# Side-chain changes in a minibinder against reactive intermediate/imine deaminase

The target is a reactive intermediate/imine deaminase, a type of enzyme that hydrolyses reactive by-products of amino acid metabolism.

Target sequence: MNSDDRVPISSDNAPAAIGPYSQGVAVDGWVYCSGQIPIIPADGSVAQGIKDQTRQVLENLGQVLSAADCDFSNVIKTTVYLSDMATFSQMNEVYAQYFEVPYPARACVEAAALPKGVQVEIDAIARKRDST

The starting binder has 94 residues: SNLYALLGMDAETRLSILKEMYWNVNHEQLQAGKMLRKLRRMPPSEETERMIEEVEERKEELARDFKDLAELIQAVKDGDEEVVKEVIRRMEGR

The two are predicted to dock like this:
């Protein structure tokens, strides 16, 4: 059993993992980021409104990526979960501010419920750069 | 400075302002990290090394502000006015 295949990723600047999961896991140059919800790490409160929630989610993801020596340019795939697809364009407006060409692949789906009743959750898969 | 102005505000207004500042500092930390990774991929030069040092110093300043803002937000939520004043004084003294 090779326990060094997986390295947990943790950042004090993102919401703590409060269950049987890691904020992220690195393996063989791949970084798998857990879905982030719009918890403000400073006080544990939830950001209000789809745009502020999307911003907080992406800021939280950024901190996890940074702990893995990555940034949004390393992201190759995202999944966006919305509580209401009608908010897609508002989410997308904020999302677009965090990515540049070439964009990650993306799925966006409506979920029946999200943790803490939030409006958006986003996870990511990133690829570490060998020369960085 | 703007931080001392918080002392004349109610807790809800303080929290609104502080959370916006917290988001901005968090964003700047991420941008500084992105810049460092870009600079470290460039060919070494005296100018590149100077730029790296400047961004590293800025990143350290932002890390201190991030932790101070988190403490300040919690102190406002707790109603601990002495901690609020102490943290503001510490931040303004930088």
């Amino acid at each position: 059993m090779n326990s060094d295949d997986r390295v947990p990723i943790s950042s004090d600047n993102a919401p703590a993992a409060i269950g049987p999961y890691s904020q992220g896991v690195a393996v063989d140059g791949w970084v798998y980021c857990s879905g982030q919800i719009p918890i403000i790490p400073a006080d544990g409160s939830v950001a209000q409104g789809i745009k502020d929630q999307t911003r907080q989610v992406l800021e939280n993801l950024g901190q996890v990526l940074s702990a893995a020596d990555c940034d949004f340019s390393n992201v190759i795939k995202t999944t966006v979960y919305l509580s209401d697809m009608a908010t897609f364009s508002q989410m997308n407006e904020v999302y677009a501010q965090y990515f540049e060409v070439p964009y990650p692949a993306r799925a966006c789906v409506e979920a029946a419920a999200l943790p803490k009743g939030v409006q958006v959750e986003i996870d990511a898969i990133a690829r570490k750069r060998d020369s960085t | 400075s703007n931080l001392y102005a918080l002392l004349g505000m109610d807790a809800e207004t303080r929290l609104s302002i502080l959370k916006e500042m917290y988001w901005n500092v968090n964003h700047e930390q991420l941008q500084a990290g992105k810049m460092l990774r870009k600079l470290r991929r460039m060919p070494p030069s005296e100018e590149t090394e100077r730029m790296i040092e400047e961004v590293e110093e800025r990143k350290e300043e932002l890390a201190r502000d991030f932790k101070d803002l988190a403490e300040l937000i919690q102190a406002v939520k707790d109603g601990d006015e002495e901690v609020v004043k102490e943290v503001i004084r510490r931040m303004e003294g930088r």

The site on the target combines a loop (I40, P41, A42, D43, S45), a helical stretch (D52 to S66) and an acidic turn (D69, C70, D71). The binder meets it mainly with helix 2, helped by helix 3. All structures and binding effects here are computed, and none has been measured. Each design is built from, and compared with, the best design so far.

## N to D at position 24

With N to D at binder position 24, predicted binding is unchanged. Neither side chain makes a steady contact with the target, which probably explains why the added charge matters little. The starting design stays.

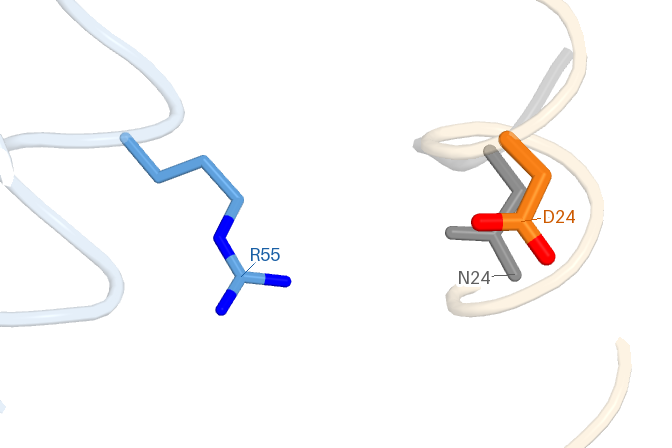
N to D at position 24 near target R55, with the old side chain gray, the new one orange and target residues blue. In every panel, a dashed line is a polar contact in that particular model; some don't hold up in repeat predictions, and the text doesn't count them.

## R to D at position 37

R to D at position 37 is predicted to be harmful. The arginine, on helix 2, lies against target C70 and D71, hydrogen-bonding to the C70 backbone and forming a salt bridge with D71. The variant cannot be placed reliably, plausibly because aspartate brings negative charge to an acidic turn.

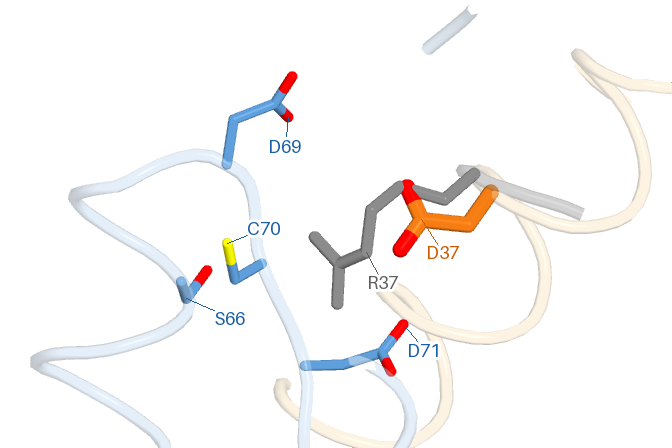
R to D at position 37, overlaid on the earlier pose, with target S66, D69, C70 and D71.

## Y to W at position 22

Changing Y to W at position 22 is predicted to be tolerated. The tyrosine rests on target I40 and A42 and hydrogen-bonds to the A42 backbone. Tryptophan rests on P41 instead, while binder K77 gains a salt bridge with target D43. These gains may offset the losses, and tyrosine stays.

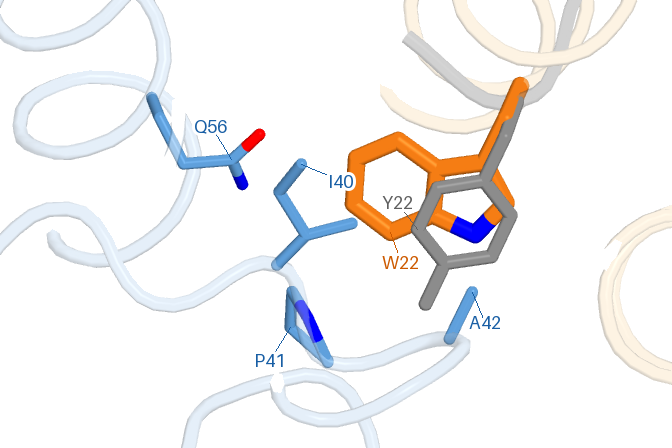
Y to W at position 22 with target I40, P41, A42 and Q56.

## E to Y at position 20 and W to Y at position 23

Together, E to Y at position 20 and W to Y at position 23 give lower predicted affinity. Binder E20 forms a salt bridge with target R55, while W23 covers D52, R55 and Q56 and hydrogen-bonds to Q56. The variant's binding mode is uncertain. Either the lost charge or the smaller ring could be responsible.

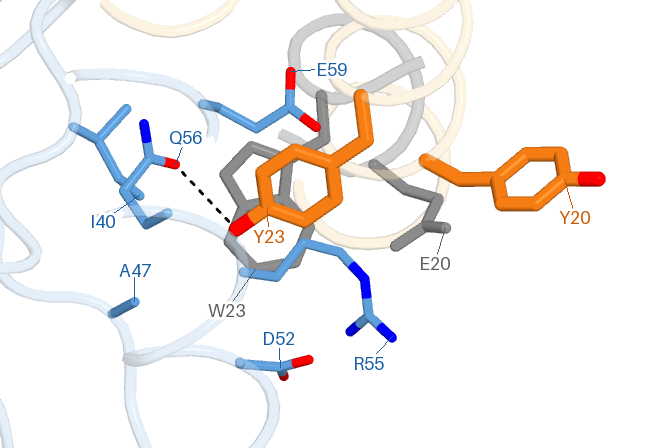
Tyrosines at positions 20 and 23 with target D52, R55, Q56 and their neighbours.

## H to I at position 27

Predicted binding is reduced by H to I at position 27. The histidine hydrogen-bonds to target E59 through both side chain and backbone. No dependable pose emerges with isoleucine, whose nonpolar side chain is likely a poor partner for a carboxylate.

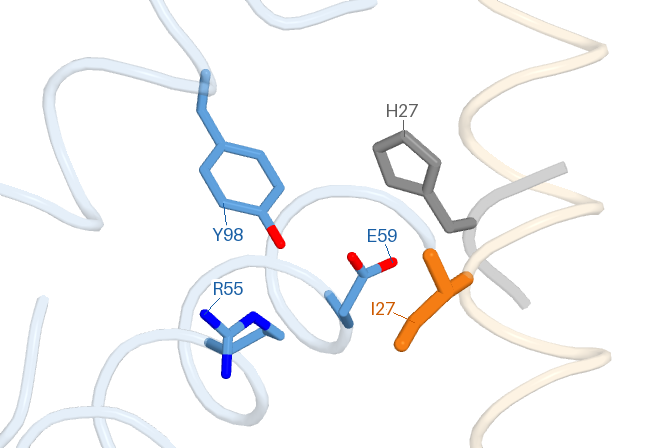
H to I at position 27 with target R55, E59 and Y98.

## R to A at position 37

R to A at position 37 is predicted to be damaging. Alanine cannot supply arginine's bonds to target C70 and D71, and the pose is again uncertain. Since a neutral replacement also hurts, the arginine's own contacts seem to matter, beyond any repulsion from aspartate.

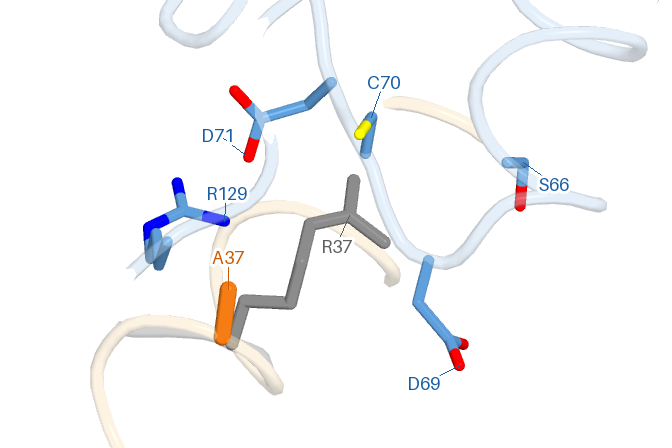
R to A at position 37 with target S66, D69, C70, D71 and R129.

## N to S at position 26

With N to S at position 26, predicted binding is greatly improved. Asparagine hydrogen-bonds to target E59 and Q63 and presses against Q63. Serine keeps the hydrogen bonds without that extra contact, so its smaller size may let helix 2 sit more comfortably. This becomes the best design so far.

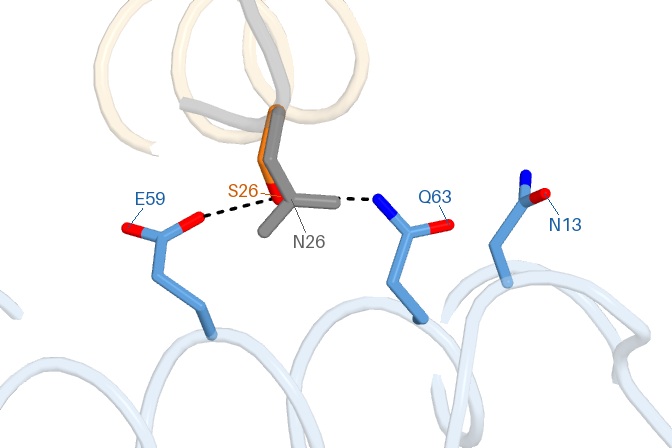
N to S at position 26 with target N13, E59 and Q63.

## Q to K at position 31 and K to L at position 59

Combining Q to K at position 31 with K to L at position 59 is predicted to be helpful. These binder positions, on helices 2 and 3 respectively, have no steady target contact before or after. The contacts therefore do not explain the gain, and neither change can be credited alone. Both are carried forward.

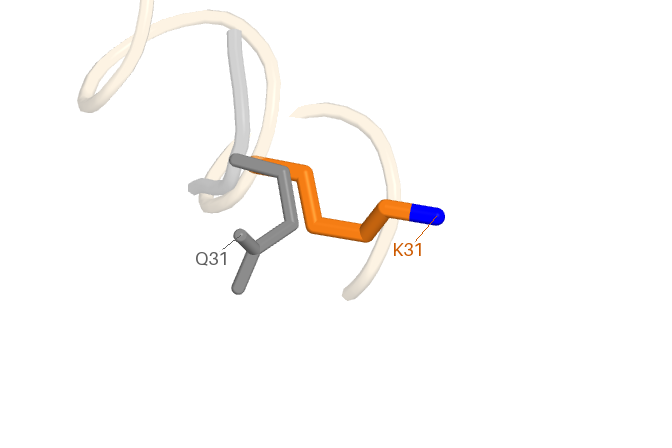
Q to K at position 31, with no target residue close enough to draw.

## H to Y at position 27

Predicted affinity is much lower with H to Y at position 27. By now the histidine touches target Y98 as well as bonding to E59. Tyrosine only grazes E59, and binder Y22 loses contact with target I40. The longer ring probably cannot reproduce histidine's bonding geometry.

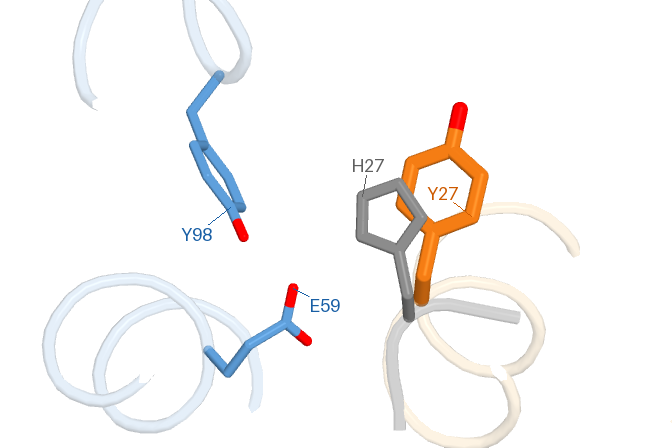
H to Y at position 27 with target E59 and Y98.

## S to H at position 26

S to H at position 26 is predicted to be very harmful. Serine bonds to target E59 and Q63, whereas the histidine variant has no trustworthy pose. With serine ahead of both asparagine and histidine, space here appears to be tight.

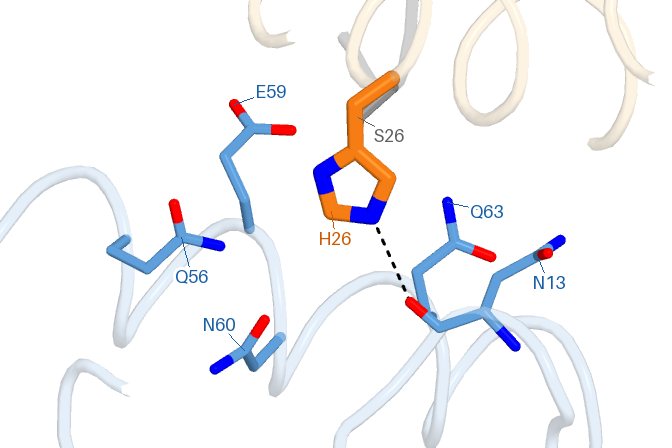
S to H at position 26 with target N13, Q56, E59, N60 and Q63.

## Y to V at position 22 and H to I at position 27

Pairing Y to V at position 22 with H to I at position 27 sharply reduces predicted binding. It removes the ring lying on target I40, P41 and A42 along with the histidine that holds E59, leaving the pose uncertain. Isoleucine already hurt on its own in an earlier design, so valine's share is unknown.

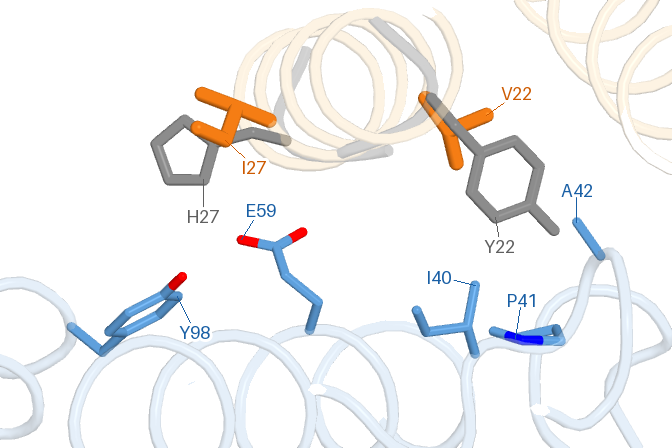
Y to V at position 22 and H to I at position 27, overlaid on the earlier pose, with target I40, P41, A42, E59 and Y98.

## K to G at position 19 and A to S at position 70

K to G at position 19 with A to S at position 70 is predicted to be highly damaging. Glycine gives up lysine's contact with target I40 and may loosen helix 2. Serine, on helix 3, still touches target A42. Binder Y22 loses its hydrogen bond to A42, although K77 gains one to target S45. Either change could be the cause.

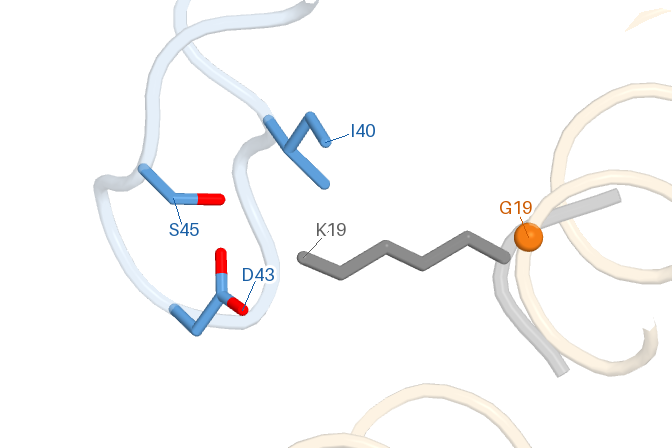
K to G at position 19 with target I40, D43 and S45.

## K to N at position 34

After K to N at position 34, predicted affinity is far lower. Both side chains touch target D71 from helix 2, so the contacts alone do not account for this. Losing a positive charge beside the acidic turn is a reasonable guess.

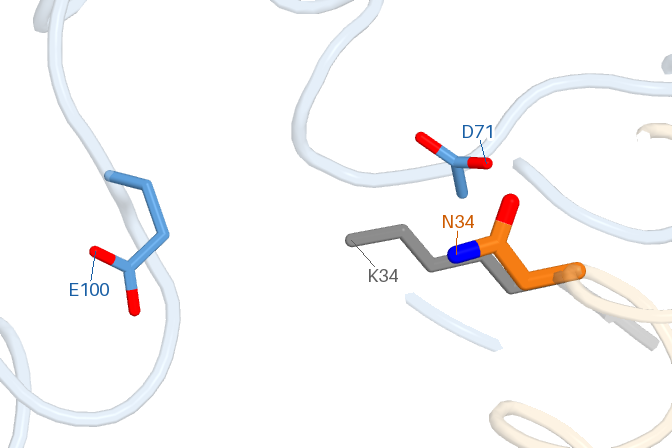
K to N at position 34 with target D71 and E100.

## R to M at position 37 and I to A at position 73

Predicted binding is reduced when R to M at position 37 accompanies I to A at position 73. Methionine touches target D69 and C70 but lacks arginine's hydrogen bond and salt bridge. Alanine, on helix 3, keeps contact with target D43 but loses A42. Binder Y22 and H27 also lose their hydrogen bonds, while K19 gains a salt bridge with target D52. The result fits the earlier losses at position 37, though position 73 may contribute.

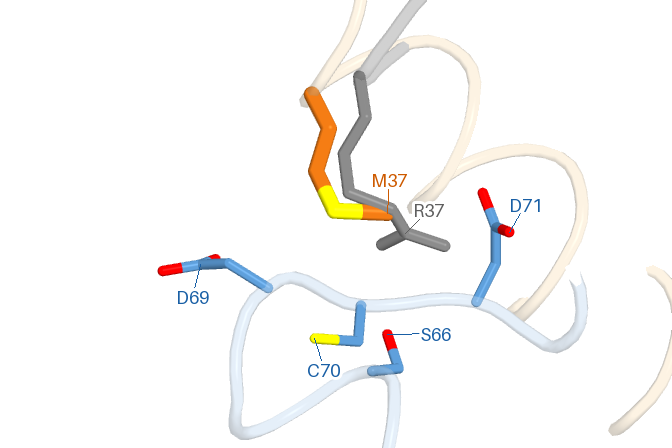
R to M at position 37 with target S66, D69, C70 and D71.

## K to Y at position 19

K to Y at position 19 is predicted to be advantageous. In the best design so far, the lysine only touches target I40. Tyrosine lies against both I40 and D43 and hydrogen-bonds to D43, so a ring with a polar tip seems to suit this mixed surface. The change is kept.

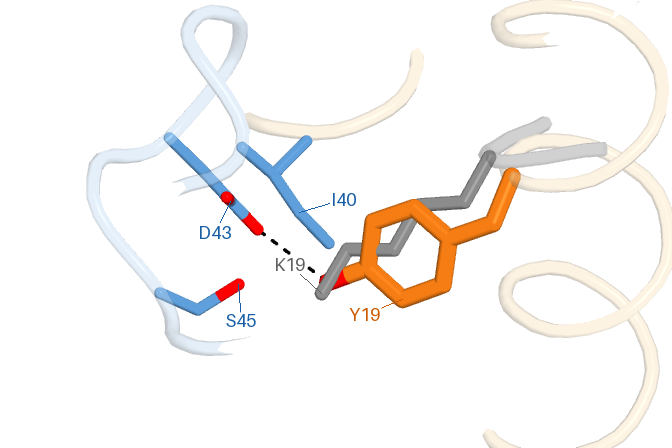
K to Y at position 19 with target I40, D43 and S45.

## A to Q at position 70

With A to Q at position 70, predicted binding is strongly reduced. Both residues touch target A42. Binder Q29 gains a hydrogen bond to target N13, while H27 loses its close packing with target E59. These distant effects suggest that the longer side chain shifts the binder.

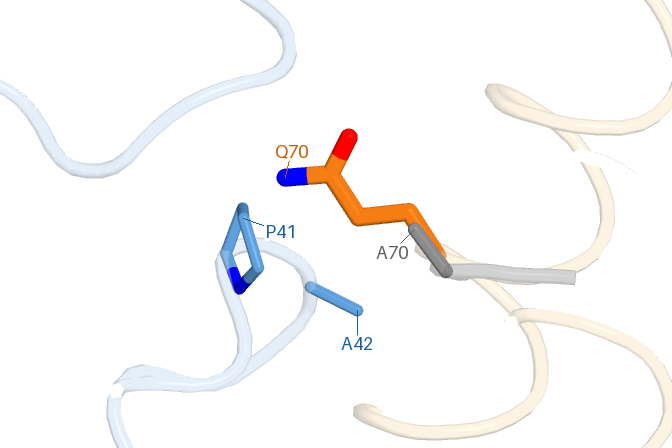
A to Q at position 70 with target P41 and A42.

## The resulting design and what the target favors

The best design overall carries N to S at position 26, Q to K at position 31, K to L at position 59 and K to Y at position 19. Its predicted binding is greatly improved over the start, and its interface is modelled with confidence.

Final sequence: SNLYALLGMDAETRLSILYEMYWNVSHEQLKAGKMLRKLRRMPPSEETERMIEEVEERLEELARDFKDLAELIQAVKDGDEEVVKEVIRRMEGR

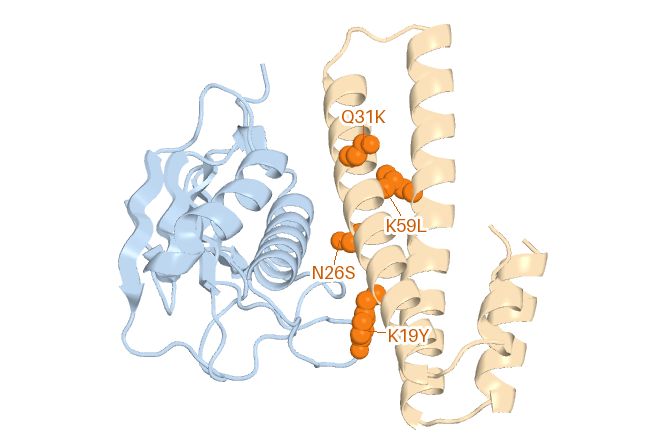
The final complex, with the target pale blue, the binder pale orange and changed side chains as orange spheres.

At the target's helical stretch, the predictions favor a small hydrogen-bonding serine at binder position 26 and histidine at 27, both engaging target E59. Binder L30 supplies nonpolar contact nearby. Binder E20 and W23 hold the region around target R55, though they were only changed together.

Along the target's I40 to D43 loop, the predictions favor tyrosine at binder position 19, tyrosine or tryptophan at 22 and a small alanine at 70. At the acidic turn, they favor the long, positive side chains of binder K34 and R37.

They argue against bulk at binder positions 26 and 70, against isoleucine or tyrosine at 27, and against removing the positive charges facing target D71.